# Mutating a minibinder against an HTH asnC-type domain-containing protein

Target, an HTH asnC-type domain-containing protein from Pseudomonadota: MTRKGSAAELDAIDRKLMAALRENSRLPVSQLATMLDIPRAQVYARLERLESEGVIDGYTVRLGQAYSKTRLRAHVMIKTLPRLCQEVEMKLPDIPEVSAVYAISGEYDIIVMVEAADSIEMNELINRIGLLEGVERTTTSIILAAKLER

Starting binder, 94 residues: HGVRALAADIARYIAERAAELGLLNENLPGSIRLGARISVEGNEVTVILEIEYEPSDLEDPEAREALRRLFAFANEVLHKINELRAEYNRARAQ

This is the structural model for those sequences.
Amino acid sequence: MTRKGSAAELDAIDRKLMAALRENSRLPVSQLATMLDIPRAQVYARLERLESEGVIDGYTVRLGQAYSKTRLRAHVMIKTLPRLCQEVEMKLPDIPEVSAVYAISGEYDIIVMVEAADSIEMNELINRIGLLEGVERTTTSIILAAKLER
Amino acid sequence: HGVRALAADIARYIAERAAELGLLNENLPGSIRLGARISVEGNEVTVILEIEYEPSDLEDPEAREALRRLFAFANEVLHKINELRAEYNRARAQ
Repeated sequence: MTRKGSAAELDAIDRKLMAALRENSRLPVSQLATMLDIPRAQVYARLERLESEGVIDGYTVRLGQAYSKTRLRAHVMIKTLPRLCQEVEMKLPDIPEVSAVYAISGEYDIIVMVEAADSIEMNELINRIGLLEGVERTTTSIILAAKLER
Repeated sequence: HGVRALAADIARYIAERAAELGLLNENLPGSIRLGARISVEGNEVTVILEIEYEPSDLEDPEAREALRRLFAFANEVLHKINELRAEYNRARAQ
């Protein structure tokens, strides 16, 4: 049994397991066990531990371009009143359109990753974020990409 | 030609269309600002539209309308990018 420190300290097998799942989270446990050269029971035990310790916070799907090409994706940088920064940060994950929240240093205090179906939904979302108690300023960076075929 | 020409067409569209719609920063109320950054990496053009405001702007109907128009503009840019990409892909296939 390997002693674990904080959630940020992972052994080599944990890191390989997470890397494999990041590439394909639908890999069967039997295949993960073979790839990692460990028993299936150990894969289950490690996954249970990583999930219970919050190292793996959840699973999601990557949407294809056919579905997502009309959606708006954005980064919202938020400047907060210093004493309310933590409260703002704690409220943001409850918003369904928010996929990630990061505390940062510099001119802004928080970066939020968001996605909306259209401009109306994005505007309503950004206004809702701007009205959270403690928010002093927001900058929304709407990310648009075009890739040419080869 | 190619991805750099696509980026140039997108940049021209953004500048001209923002001016037509009265969305240049000298025309925006309150603390509202619009910025645009366009970069090319490999065969991909990335466009970032930055919309900045303060919560006090949301108390002003003129500023709320300007914000609504800026987000609608972002949607126009998205559709134009998709249109230009399709045109460039067709031209390259010929």

The site centers on a target strand running from E136 to K147. Binder strand 2 pairs with it through backbone hydrogen bonds, while binder helix 3 lies against target M122, I126, I142 and L144 and reaches target K69, T70 and L72.

All structures and binding effects here are predicted by computation, not measured in a laboratory. Each mutant is built on and compared with the parent, the best design so far.

## N75→H

N75, in binder helix 3, rests against target S119. The mutant is level with the parent by the score. Histidine hydrogen-bonds to the backbone of target T70 and touches L72 and D118, but these contacts bring no net benefit.

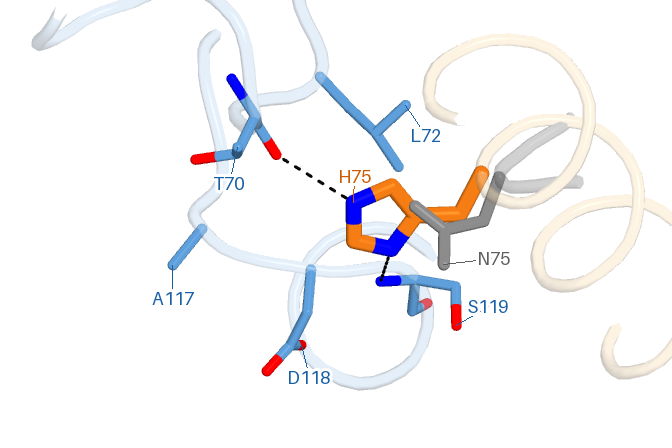
N75→H, with the old side chain gray, the new one orange, and target T70, L72, D118 and S119 blue. Only one of the repeated predictions is pictured each time, with dashes for its possible hydrogen bonds; some don't hold up in repeat predictions, and the text doesn't count them.

## V45→R

V45, in binder strand 2, pairs its backbone with target A146. By the score, this mutant is far inferior. R45 pairs with target L148 instead, and binder N43 loses its own backbone pairing there. A long, charged side chain probably fits poorly in place of the compact valine and disturbs the alignment of the strands.

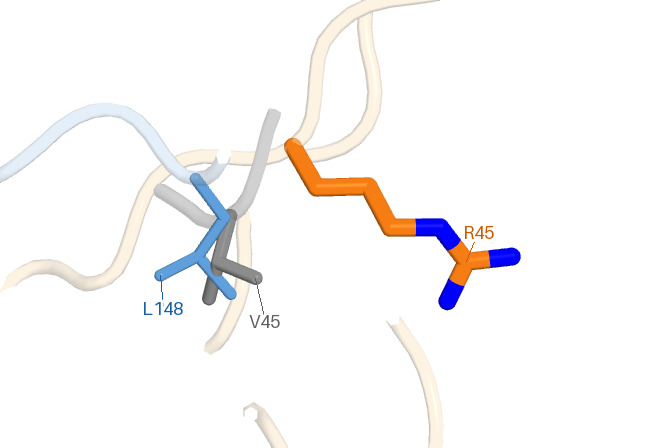
V45→R near target L148, with the old binder laid onto the new pose.

## E50→R

Binder E50 sits in strand 2 against target S141. Reversing its charge leaves the score about the same. Arginine touches target T139 instead, and these small, uncharged neighbors seem to accept either charge.

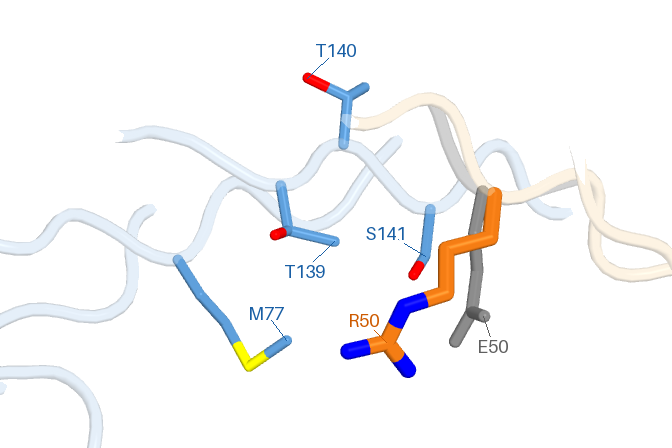
E50→R beside target T139, T140 and S141.

## N43→Y

N43, in a binder loop, hydrogen-bonds to the backbone of target L148. The mutant is neither superior nor inferior. Tyrosine keeps the backbone pairing and lies against target L148 and R150, which suggests that the side chain matters little here.

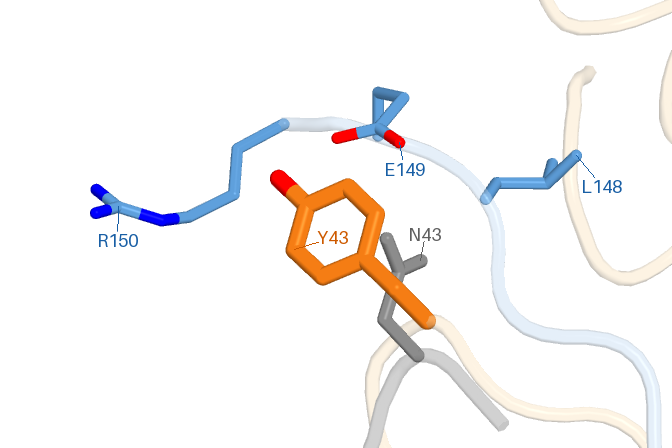
N43→Y with target L148, E149 and R150.

## E44→R

E44, in binder strand 2, contacts target A145 and K147. The arginine mutant is inferior by the score. R44 only grazes target A145 through K147, perhaps because the lysine repels its positive charge.

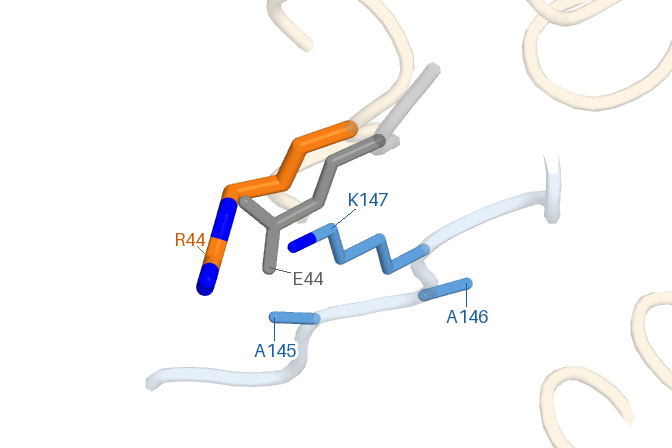
E44→R alongside target A145, A146 and K147.

## R85→E

In binder helix 3, R85 lies against target A146 and K147. The score rates this mutant superior, and it becomes the parent. Glutamate keeps the A146 contact, forms a salt bridge with target K69 and hydrogen-bonds to the backbone of target K147. An acid likely suits this lysine-flanked spot better than another positive charge.

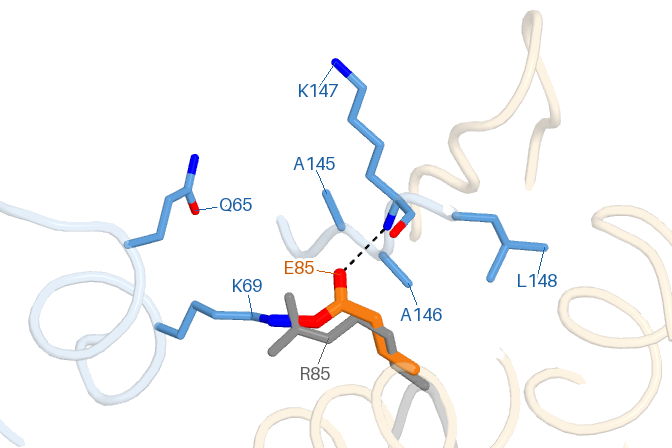
R85→E among target K69, A146, K147 and L148.

## E44→H

Binder E44 still touches target A145 and K147. With histidine there, the score is essentially unchanged. H44 retains the K147 contact. Taken with the arginine result, this suggests that the position can do without an acid but tolerates a long, positive side chain poorly.

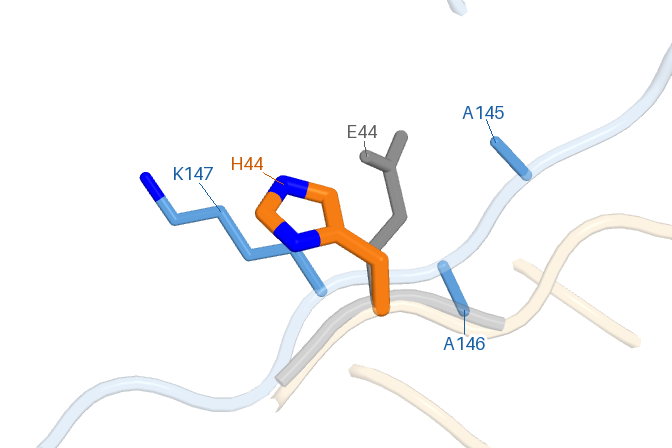
E44→H next to target A145, A146 and K147.

## V77→N

V77, in binder helix 3, touches target L144. Mutant and parent are comparable by the score. Asparagine hardly reaches L144, but binder V47, L78 and I81 also cover that leucine and may make up for it.

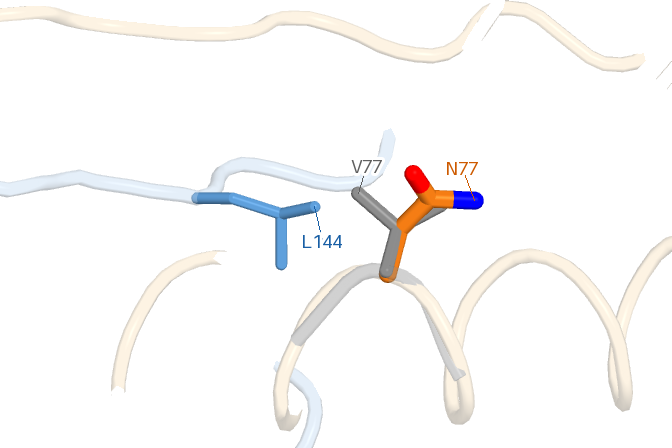
V77→N beside target L144.

## I81→V

One helical turn along, binder I81 meets target L144 and A146. Shortening it makes no clear difference to the score. Valine only brushes these residues, and binder L49 loses contact with target L144, so some packing here appears dispensable.

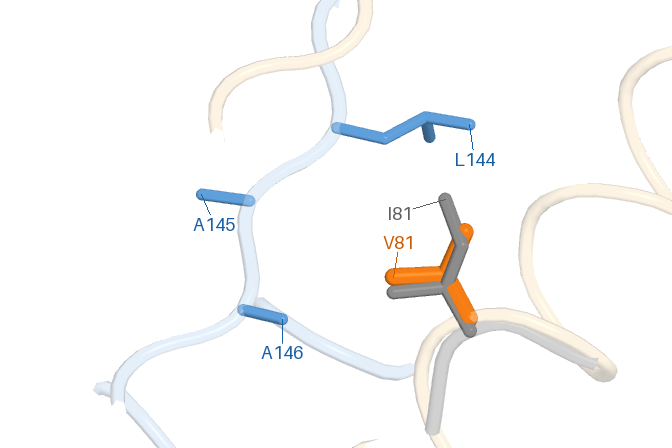
I81→V facing target L144, A145 and A146.

## N75→M

Binder N75, against target S119, now changes to methionine. This mutant is superior by the score and is carried forward with E85. M75 settles against target L72. Histidine also reached L72 without a gain, so the benefit may come from how a flexible, nonpolar chain fits there.

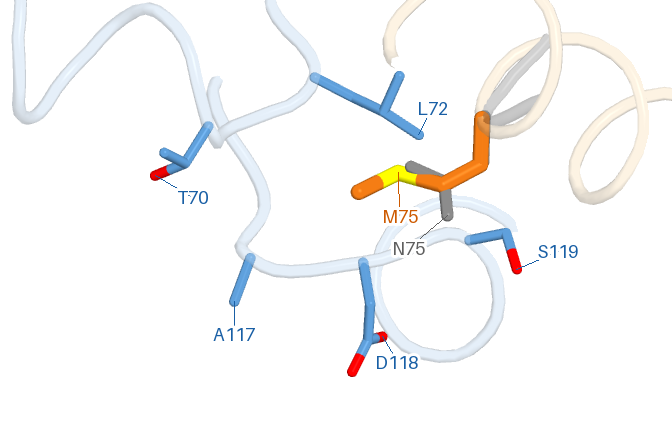
N75→M with target T70, L72, D118 and S119.

## L49→V

L49, in binder strand 2, pairs with the backbone of target I142 and touches L144. The mutant roughly ties with the parent. Valine gives up the L144 contact but keeps the pairing, probably the more important interaction.

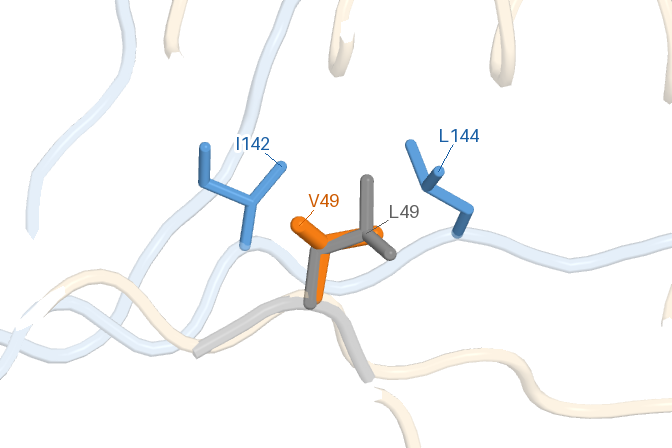
L49→V near target I142 and L144.

## E54→D

E54 ends binder strand 2, resting on target R137. The score shows no real change. The shorter aspartate forms a salt bridge with R137, whose value may be offset by the cost of shedding water.

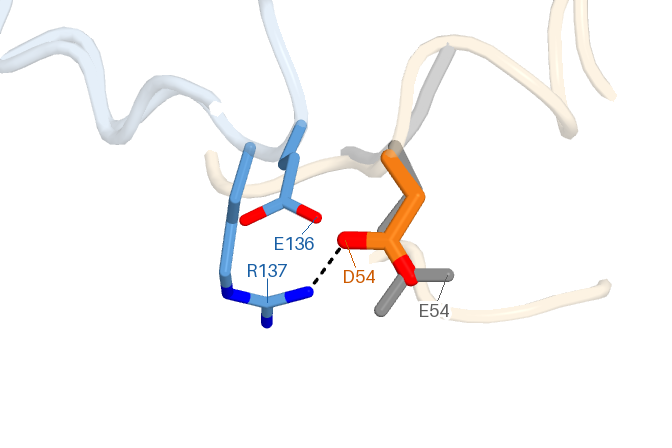
E54→D beside target E136 and R137.

## E54→K

The same binder glutamate, against target R137, becomes lysine. This mutant is also on a par with the parent. K54 leaves R137 and only skims target E136, so the position seems to contribute little with either charge.

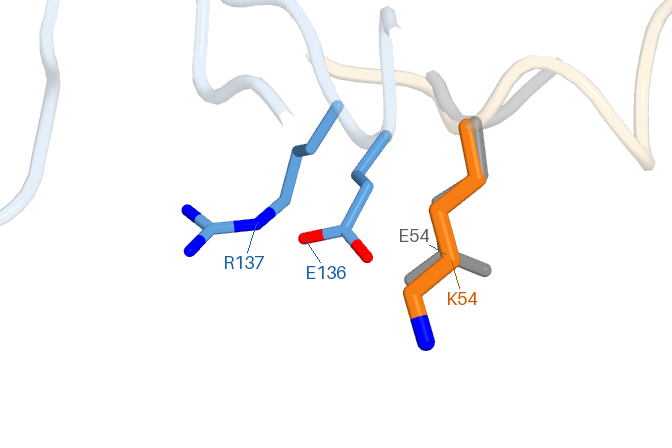
E54→K beside target E136 and R137.

## E50→R and A72→E

In this parent, binder E50 makes only faint contact with target T139 through S141, as does binder A72, in helix 3, with target S119. The double mutant is equivalent by the score. Both new side chains stay just as peripheral, consistent with the lack of effect.

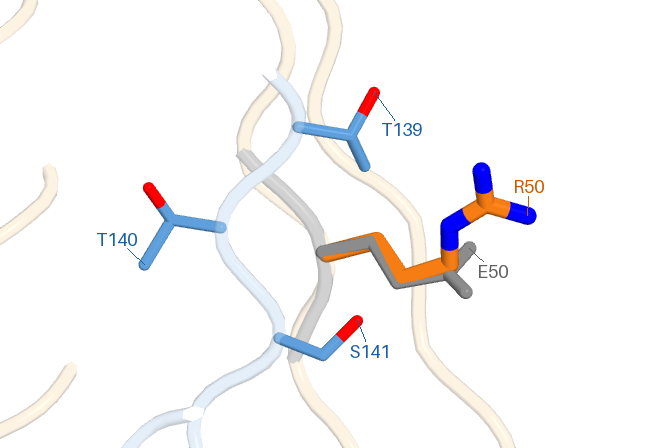
E50→R with target T139, T140 and S141.

## P55→A and M75→Q

P55, in binder helix 2, touches target V135 and E136, and binder M75 touches target L72. Together the mutations are superior by the score, and both pass into the parent.

A55 makes a backbone hydrogen bond with target E136, plausibly because alanine has the amide hydrogen that proline lacks. Q75 lies against target D118 and S119, hydrogen-bonding to both the backbone and side chain of the serine. Binder Y53 also gains a hydrogen bond to the backbone of target G130, and binder F71 reaches target T140. Neither mutation is tested alone, so the gain belongs to the pair.

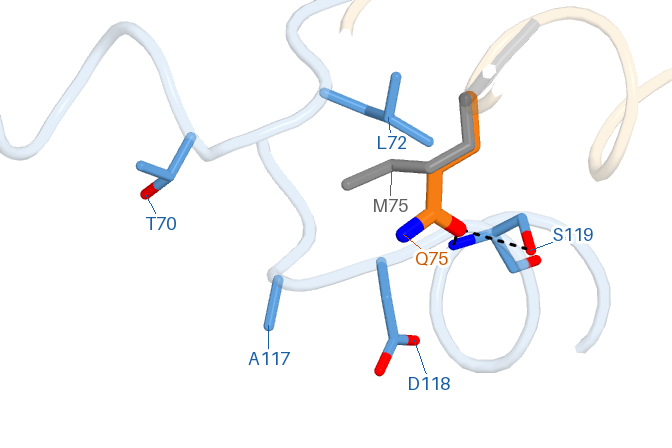
M75→Q among target T70, L72, D118 and S119.

## I51→A and R68→N

I51, in binder strand 2, pairs with target T140, while R68, in binder helix 3, leans on target N123. The score places this mutant inferior to the parent. A51 keeps the pairing, but N68 scarcely reaches N123. Binder Y53 loses its contacts with target G130, binder L49 leaves target L144, and binder E52 comes close to the like-charged target E107. Smaller side chains may loosen the surrounding packing, though either mutation could be responsible.

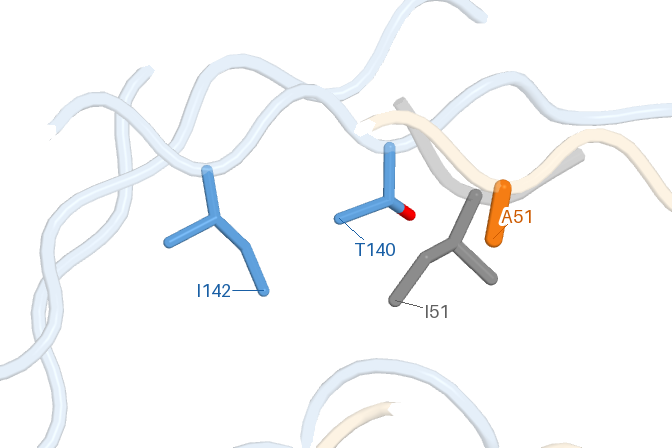
I51→A near target T140 and I142.

## E54→D

Binder E54, now next to A55, still rests on target R137. Aspartate again matches the parent by the score. It adds a salt bridge to R137 while binder E52 stops packing against that arginine, possibly an even trade.

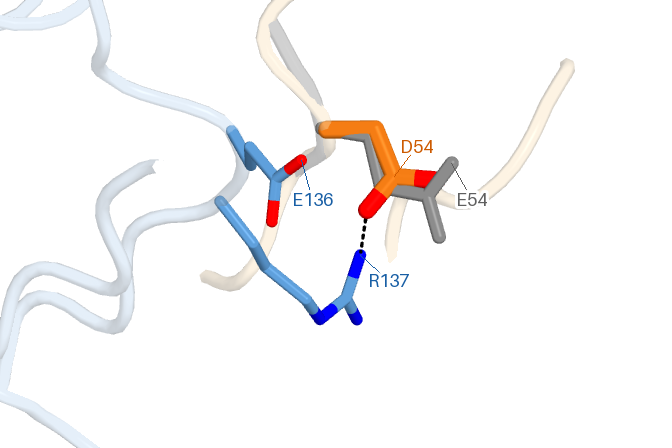
E54→D with target E136 and R137.

## L49→M and F71→Y

Binder L49 contacts target I142 and L144, and F71, in binder helix 3, nestles among target M122, N123, I126, T140 and I142. By the score, the pair is about equal to the parent. Both new residues preserve these contacts, and tyrosine adds a hydrogen bond to target T140, which may only repay the cost of burying its hydroxyl.

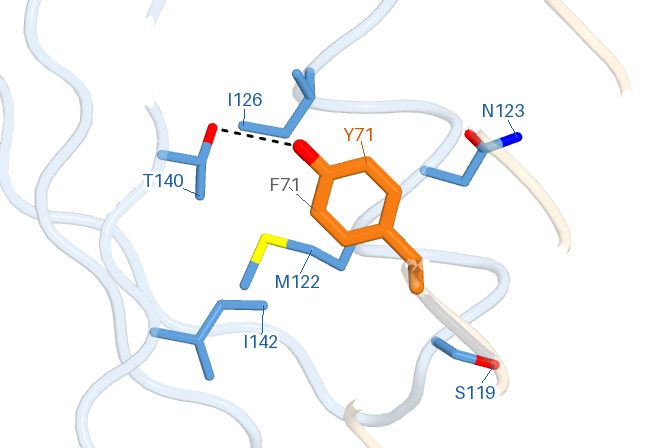
F71→Y among target M122, N123, I126, T140 and I142.

## The design with P55→A, N75→Q and R85→E

The best design carries these three mutations. It is far superior to the start by the score, and its interface is predicted with confidence.

Final binder: HGVRALAADIARYIAERAAELGLLNENLPGSIRLGARISVEGNEVTVILEIEYEASDLEDPEAREALRRLFAFAQEVLHKINELEAEYNRARAQ

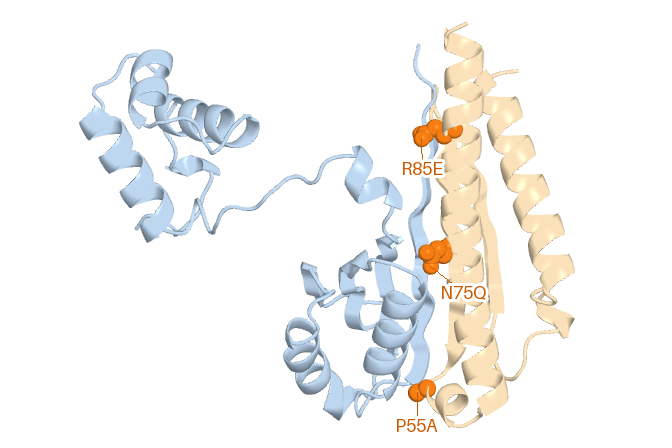
The final complex, with the target pale blue, the binder pale orange and the side chains that differ from the start as orange spheres.

## What this target wants from a binder

The predictions favor a binder strand that pairs along target E136 to L148, using the backbones of binder positions 43, 45, 47, 49, 51, 53 and 55. Beside it, an aromatic residue at binder 71 covers the patch around target M122, I126 and I142, and binder Y53 meets target I126 and G130. Nonpolar binder residues 47, 78 and 81 cover target L144.

The clearest single preference is glutamate over arginine at binder 85, near target K69. At binder 75, methionine is favored over asparagine, and glutamine combined with alanine at 55 is favored further. Binder positions 50 and 54 accept either charge, and 43, 49, 77 and 81 tolerate the substitutions tried.

The predictions disfavor arginine at binder 44, beside target K147, and shrinking binder I51 and R68 together. Above all, they favor keeping a compact valine at binder 45, where arginine shifts the modelled strand pairing.